User: I have two sequences. The first is the target, a three-helix bundle dimerization domain-containing protein from unclassified Rhodococcus: MSPEEEQRQIKLVVDRLSLRYPEKTYAQVSDAVARAYGGFAGGRIRDFIPLLVERHADQELARAVVPVRP
The second is the starting binder, a nanobody: DVQLVESGGGSVQAGGSLRLSCAASGKSLSTNVVGWFRQAPGKEREGVAAGLSSTGTTYYADSVKGRFTVSLDNAENTVYLQMNSLKPEDTALYYCAATGSSPSGYSGWSEFAYWGQGTQVTVSS

Backbone model:
């Protein structure tokens, strides 16, 4: 996958997750995707990066805030 | 732990079709990326096709787009790779792989925690 196609697929991840989480703003979804994508920066092996990013961002967006235990 | 068992490999003439199966045991893969890699002799292992179970999103290597289809049977916890219009270049050992539970942002190899033993696909011209 070319770097340009990878970037295009990451934008599609934002679009898909925006539809999945209508209560979240585009910025909130975009930021979660960017955090997930940044975790793969410098990685040598880039097979399925858009899917891996989508998984991480989806988990972040779906996760309820868990109170810190005293 | 998740155990992955591939089946459906074999020999076929160019232009033919095969359907690979990957049965998962243990935990459901409903939040995982599950997919197929392949490795030909003397070459690096490469991603072929995968899906994210929770969103239904699928992804294909350019070399197999339009010929291969990945699908998930949630009831059987099984992922399939339908391979059509096979070419000699598709000859390889095909592995099923699934992501682990880790939320880590490490590089791609560390994301796929579970691997099958592989099933051989041989395409004759």
């Amino acid at each position: 996958m070319s770097p340009e196609e990878e970037q295009r697929q990451i934008k599609l991840v934002v679009d898909r997750l925006s539809l999945r989480y209508p209560e979240k703003t585009y910025a909130q979804v975009s930021d979660a995707v960017a955090r997930a994508y940044g975790g793969f920066a410098g990685g040598r092996i880039r097979d399925f990066i858009p899917l891996l990013v989508e998984r991480h961002a989806d988990q972040e967006l779906a996760r309820a805030v868990v109170p810190v235990r005293p | 732990d998740v155990q992955l068992v591939e089946s459906g490999g074999g020999s076929v003439q160019a232009g033919g079709s095969l359907r690979l199966s990957c049965a998962a045991s243990g935990k459901s893969l409903s939040t995982n990326v599950v997919g197929w890699f392949r490795q030909a002799p003397g070459k690096e292992r490469e991603g072929v096709a995968a899906g994210l179970s929770s969103t239904g999103t699928t992804y294909y290597a350019d070399s197999v787009k339009g010929r291969f289809t990945v699908s998930l049977d949630n009831a059987e916890n099984t992922v399939y790779l339908q391979m059509n219009s096979l070419k000699p270049e598709d000859t390889a050992l095909y592995y099923c792989a699934a992501t682990g539970s880790s939320p880590s942002g490490y590089s791609g190899w560390s994301e796929f925690a579970y691997w099958g033993q592989g099933t051989q696909v041989t395409v004759s011209s």
Where do they meet?

Reply: On a face built from the target's helices and the loop at Arg44 to Phe48. Its character is mixed: greasy residues such as Phe48, Leu51 and Leu52 sit among charged ones such as Arg16, Glu54, Arg55 and Asp58. All three CDRs of the binder take part, with some framework help. In CDR2, binder Tyr59 covers target Met1, Gln9, Phe48, Pro50 and Leu51. In CDR3, binder Glu111 forms a salt bridge with target Arg55. Residues are numbered sequentially along each chain. Everything here, structures and outcomes alike, comes from a structure prediction model; no assay has measured any of it.

User: Start with L52A + T99M + S101A: one CDR2 position and two in CDR3. What happens?

Reply: Predicted binding is much weaker, so the baseline remains the starting design. There, binder Leu52 packs against target Glu54 and Arg55, and binder Thr99 hydrogen-bonds to Arg55, while Ser101 makes little contact. The model finds no pose it trusts for this variant, so new contacts can't be read. Shrinking Leu52 probably costs packing, but the three mutations can't be separated.

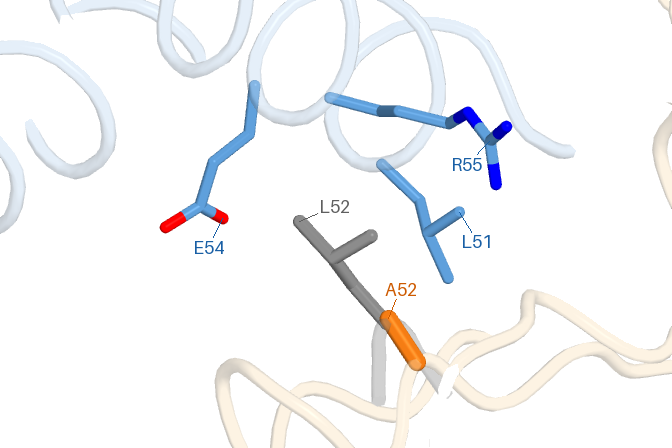
L52A near target Leu51, Glu54 and Arg55, with the old side chain in gray, the new one in orange and the target's residues in blue. Dashes in these pictures mark polar contacts in a single prediction; the text follows the consensus of the predictions, so the two can differ.

User: What about V33P + L52G, in CDR1 and CDR2?

Reply: This pair is predicted to impair binding, and the baseline stays. Binder Val33 packs on target Leu51, Leu52 and Arg55; Pro33 keeps only Leu51. Gly52 has no lasting contact at all. Nearby, the binder loses the Thr31 backbone hydrogen bond to Arg55 and the Ser54 bond to Asp58. Lost nonpolar surface is a likely reason, shared between the two positions.

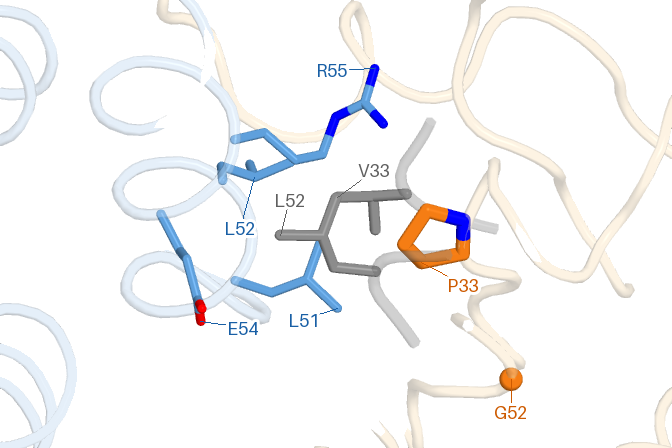
V33P and L52G beside target Leu51, Leu52, Glu54 and Arg55.

User: Now T57H + W109M. Thr57 is in CDR2 and Trp109 in CDR3.

Reply: It is computed to be unfavorable and is not carried forward. Binder Thr57 hydrogen-bonds to both target Arg16 and Glu54; His57 holds on to Arg16 but loses Glu54. Met109 has only a slight touch on Ile45, where Trp109 packed. The smaller set of contacts fits the result, though either mutation could be responsible.

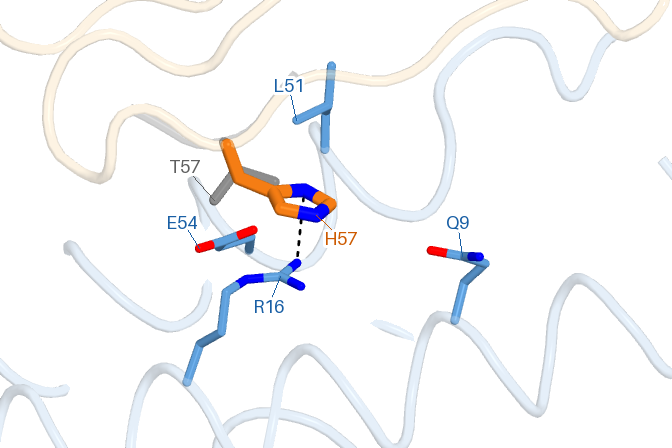
T57H near target Gln9, Arg16, Leu51 and Glu54.

User: And S104G + S107A, two small changes in CDR3?

Reply: Predicted binding is about the same, so the baseline is kept. Binder Ser104 gives up a backbone hydrogen bond to target His56 when it becomes glycine, and Ser107 had only a faint touch on Phe40 and Gly43 to lose. These contacts seem to contribute little.

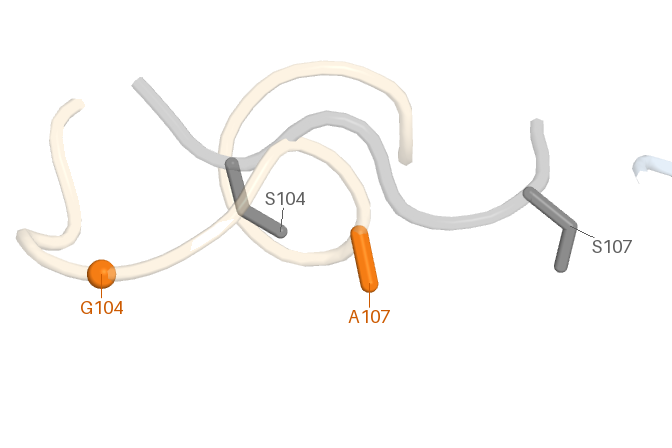
S104G and S107A, with the old binder laid onto the new pose and no target residue close enough to be drawn.

User: Try N32A + T99E. Does a negative charge facing target Arg55 matter?

Reply: The calculation sees no real difference, and the baseline stands. Glu99 does form a salt bridge with target Arg55, and Ala32 grazes that residue much as Asn32 did. But the binder's Thr31 and Gly100 lose their backbone hydrogen bonds to Arg55, and Ser54 loses its bond to Asp58. The gain and the losses may offset each other.

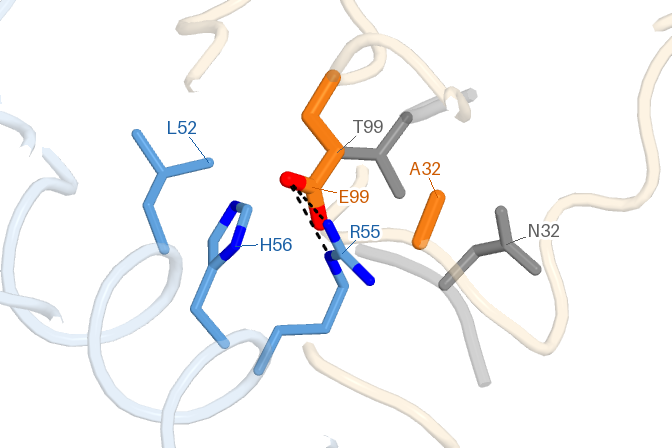
N32A and T99E around target Leu52, Arg55 and His56.

User: G108S + F112I, both late in CDR3?

Reply: This variant is computed to be neutral and is set aside. Ser108 merely brushes target Gly42 and Gly43. Ile112 packs on Ile45 instead of Phe48 and Leu52, while Trp109 lets go of Ile45. One nonpolar contact appears to replace another.

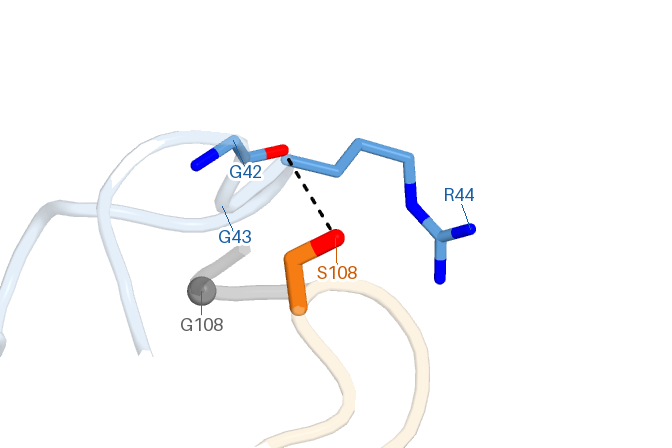
G108S near target Gly42, Gly43 and Arg44, with the old binder laid onto the new pose.

User: L52V + Y106N: a trimmed CDR2 side chain and a polar swap in CDR3?

Reply: It is disfavored by the calculation, leaving the baseline unchanged. Val52 touches target Leu51 but no longer packs on Glu54 and Arg55. Tyr106 had only light contact with Gly39 and Phe40, and Asn106 has none. Valine's shorter reach is a plausible cause, though Y106N may contribute.

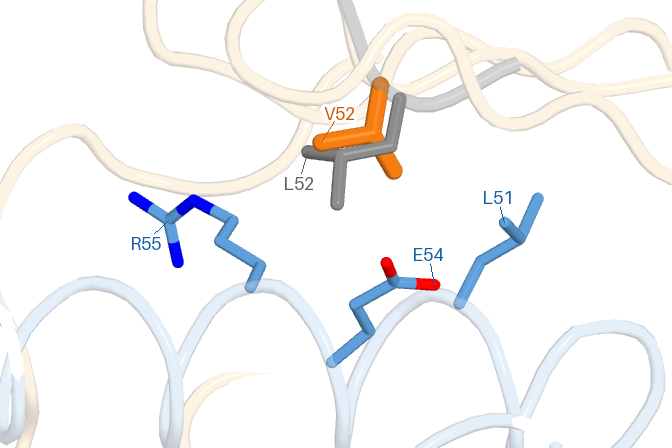
L52V beside target Leu51, Glu54 and Arg55.

User: N32D + S54E adds two acids, one in CDR1 and one in CDR2. What then?

Reply: Predicted binding barely moves, so neither mutation is kept. Asp32 gains a salt bridge with target Arg55. Glu54 of the binder trades a hydrogen bond to Asp58 for a backbone one to Arg20, and puts its negative charge close to that of Asp58. Attraction at one site may be cancelled by repulsion at the other.

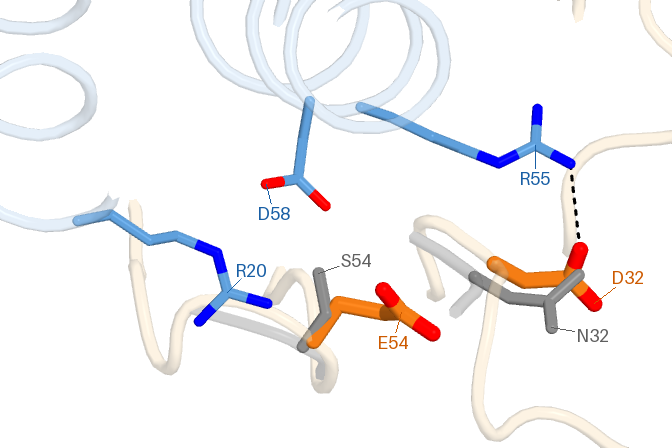
N32D and S54E near target Arg20, Arg55 and Asp58.

User: T55V + Y59V, both in CDR2?

Reply: Predicted binding is weaker, and the baseline stays. Val55 still packs on target Arg20 and Glu54 but loses the hydrogen bond to Glu54. Val59 keeps Phe48 and Leu51, yet gives up Met1, Gln9 and Pro50. A small side chain probably can't cover what the tyrosine ring did, but the pair doesn't isolate either effect.

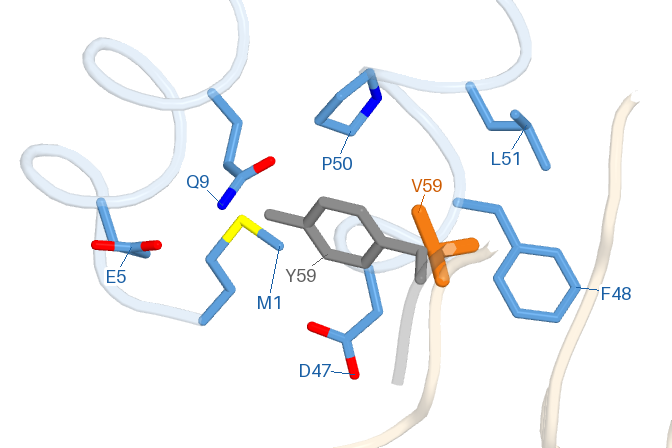
Y59V among target Met1, Glu5, Gln9, Asp47, Phe48, Pro50 and Leu51.

User: T31N + Y59F, then: CDR1 and the same CDR2 position?

Reply: This variant is predicted to improve binding, and both mutations enter the baseline. The contact list hardly explains why. Asn31 keeps the backbone hydrogen bond to target Arg55, and Phe59 packs on the same five residues as Tyr59. One inference is that a ring without a hydroxyl suits the mostly nonpolar patch of Met1, Phe48, Pro50 and Leu51. T31N may also play a part.

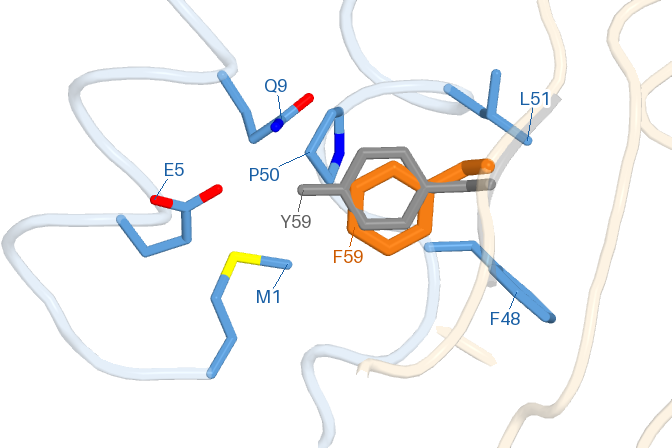
Y59F among target Met1, Glu5, Gln9, Phe48, Pro50 and Leu51.

User: On that new baseline, S101T + F112H in CDR3?

Reply: The computed outcome is level with the baseline, which is retained. His112 drops the packing of Phe112 on target Phe48 and Leu52, and Thr101 makes no steady contact. Binder Trp109 partly compensates, packing on Phe48 and hydrogen-bonding to the backbone of Asp47, although Glu111 loses its hydrogen bond to His56.

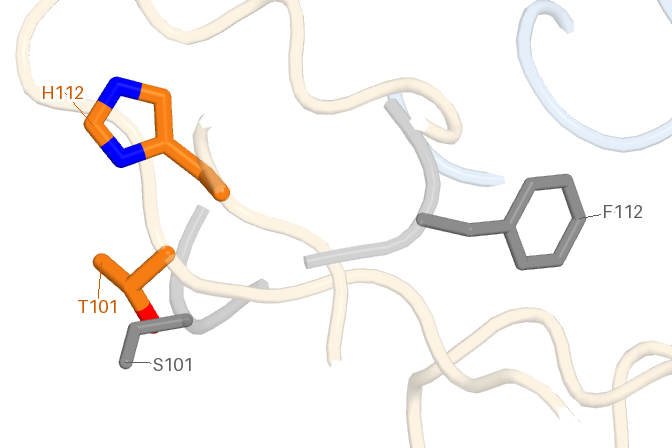
S101T and F112H, with the old binder laid onto the new pose and no target residue close enough to be drawn.

User: Y106N + G108W + E111L puts a large ring in CDR3 and removes a charge. How does it fare?

Reply: It is computed to be unfavorable, and the baseline holds. Trp108 packs widely, on target Phe40, Gly43, Arg44, Ile45, Ile49 and Leu52. Meanwhile Asn106 loses every steady contact of Tyr106, and Leu111 keeps its packing on Phe40 and Leu52 but not the hydrogen bond to His56. Losing both polar links to His56 may outweigh the added bulk; the mutations aren't separated.

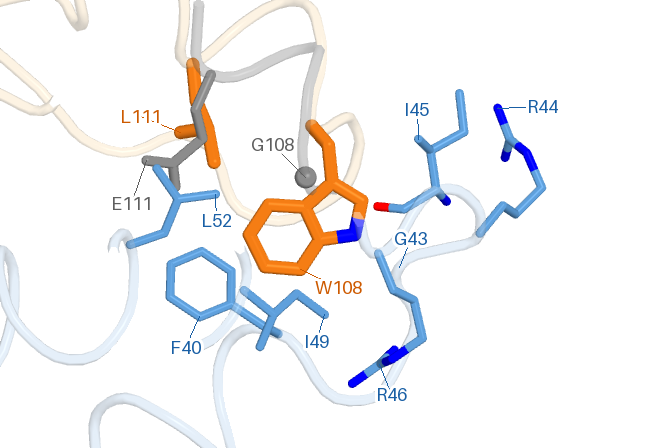
G108W and E111L near target Phe40, Gly43, Arg44, Ile45, Arg46, Ile49 and Leu52.

User: Back to CDR2 with A50Y + T55E?

Reply: Predicted binding is far weaker, so this is dropped. In the baseline, small Ala50 packs on target Phe48, and Thr55 packs on Arg20 and Glu54 while hydrogen-bonding to Glu54. The model offers no trustworthy pose for the variant. Glu55 would probably face repulsion from target Glu54, but the bulky Tyr50 could equally be to blame.

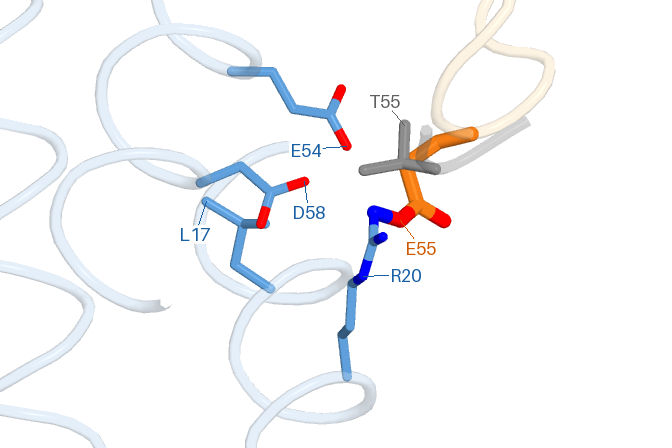
T55E near target Leu17, Arg20, Glu54 and Asp58.

User: S54D + Y106F: an acid in CDR2 and a lost hydroxyl in CDR3?

Reply: The calculation neither favors nor disfavors it, and the baseline is unchanged. Asp54 keeps the backbone hydrogen bond to target Arg20 but sits close to Asp58, a like charge. Phe106 loses the hydrogen bond to His56 yet still packs on Gly39 and His56, adding Ala36. The retained aromatic packing may soften the loss.

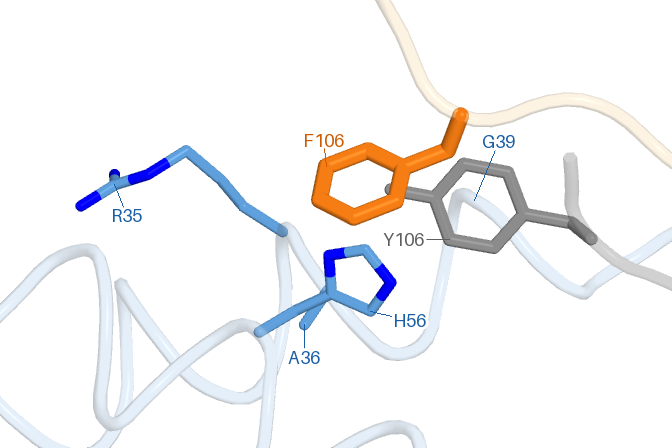
Y106F near target Arg35, Ala36, Gly39 and His56, with the old binder laid onto the new pose.

User: S28T + G108V, in CDR1 and CDR3?

Reply: It is favored by the calculation, and both mutations join the baseline. Position 28 has no steady contact before or after. Gly108 had a backbone-to-backbone hydrogen bond with target Ile45; Val108 instead packs on Ile45, Arg46 and Asp47. The added nonpolar surface is the likelier source of the gain, though S28T wasn't tested apart.

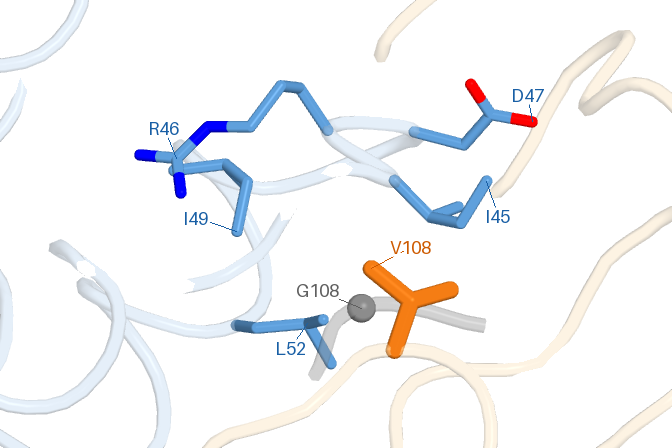
G108V near target Ile45, Arg46, Asp47, Ile49 and Leu52.

User: N31R + Y106F + E111G?

Reply: Predicted binding falls sharply, and the baseline stays. Arg31 keeps the backbone hydrogen bond to target Arg55, and Phe106 still packs on Gly39, Phe40 and His56. Gly111, however, loses everything Glu111 had: packing on Phe40, Leu52 and His56, the salt bridge with Arg55 and the hydrogen bond to His56. That makes E111G a strong suspect, but not a proven one.

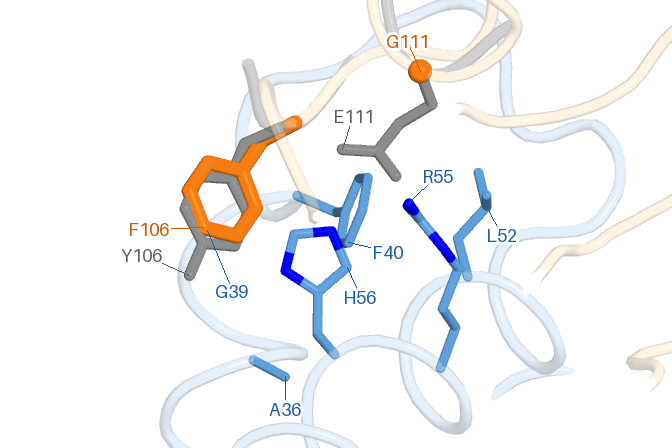
Y106F and E111G near target Ala36, Gly39, Phe40, Leu52, Arg55 and His56.

User: L52F + P103D + E111Q enlarges one side chain, adds a charge and removes another. The result?

Reply: Predicted binding is stronger, and all three mutations go into the baseline. Phe52 packs on target Glu54 and Arg55 as leucine did, and reaches Asp58 too. Gln111 loses the salt bridge with Arg55 but keeps its packing and the hydrogen bond to His56. Asp103 gives up Pro103's contacts, while binder Ser102 gains a hydrogen bond to Gln59 and Asn32 gains one to Arg55. Phe52's larger surface probably helps, but credit can't be divided.

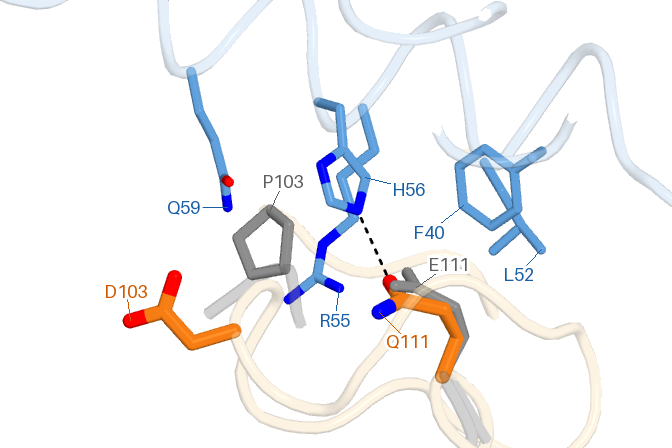
P103D and E111Q near target Phe40, Leu52, Arg55, His56 and Gln59.

User: T57E + W109G revisits two positions. What now?

Reply: It is disfavored by the calculation, so the baseline remains. Glu57 makes a salt bridge with target Arg16 but loses both its hydrogen bond to, and its packing on, Glu54. Gly109 no longer packs on Ile45. As with T57H + W109M, contact with Glu54 and the tryptophan's packing are lost together, which may explain both results.

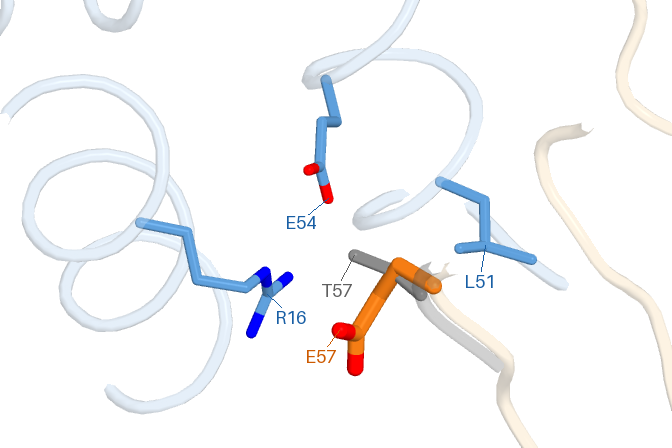
T57E near target Arg16, Leu51 and Glu54.

User: And F59Y + G100N, which puts the tyrosine back?

Reply: This is predicted to impair binding, and neither mutation is adopted. Tyr59 packs on target Met1, Phe48 and Leu51 but not Gln9 or Pro50. Asn100 loses the backbone hydrogen bond that Gly100 made to Arg55. The result agrees with phenylalanine suiting position 59, though G100N may share the blame.

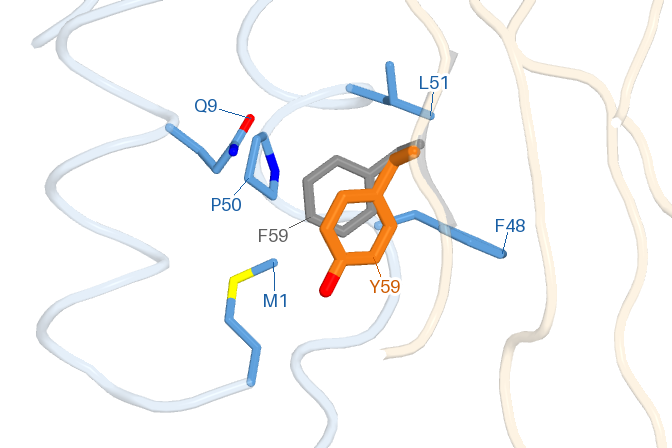
F59Y among target Met1, Gln9, Phe48, Pro50 and Leu51.

User: So which design leads overall?

Reply: The baseline that took in L52F + P103D + E111Q. It also carries S28T, T31N, Y59F and G108V, and is predicted to bind far more strongly than the start, through an interface the model is confident about. Its sequence is: DVQLVESGGGSVQAGGSLRLSCAASGKTLSNNVVGWFRQAPGKEREGVAAGFSSTGTTFYADSVKGRFTVSLDNAENTVYLQMNSLKPEDTALYYCAATGSSDSGYSVWSQFAYWGQGTQVTVSS

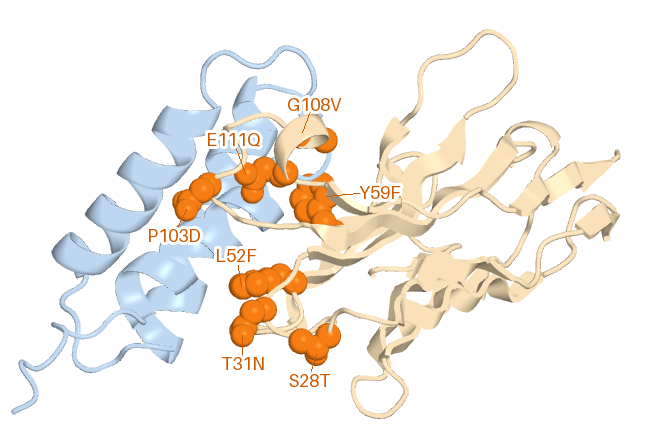
The whole final complex, with the target in pale blue, the binder in pale orange and the side chains that differ from the start as orange spheres.

User: What does this target want from a binder?

Reply: The predictions favor nonpolar bulk in CDR2, backed by well-placed polar contacts. At position 52, a large nonpolar side chain looks best: phenylalanine appears in an improved variant, while alanine, glycine and valine all appear in weaker ones. At 59, phenylalanine is favored over tyrosine or valine against target Met1, Phe48, Pro50 and Leu51.

Threonine looks well suited to 57, where it reaches both target Arg16 and Glu54, and to 55, where it bonds to Glu54. Replacements at both positions fared worse, always alongside another mutation.

In CDR3, valine at 108 is promising against Ile45, whereas serine there is neutral and tryptophan came in a weaker combination. Keeping Trp109 seems wise. Position 111 seems to need a side chain that can both pack and hydrogen-bond to His56, as glutamine does; leucine and glycine appear in losing variants. At 106, an aromatic ring looks safer than asparagine.

Avoid trimming the side chains that cover the nonpolar patch, and don't count on extra acids: those near Arg55 at 32 and 99 bring no predicted gain, nor do those near Asp58 at 54. Since most mutations were tested in groups, these are leanings, and whether any of the designs truly binds is still unknown.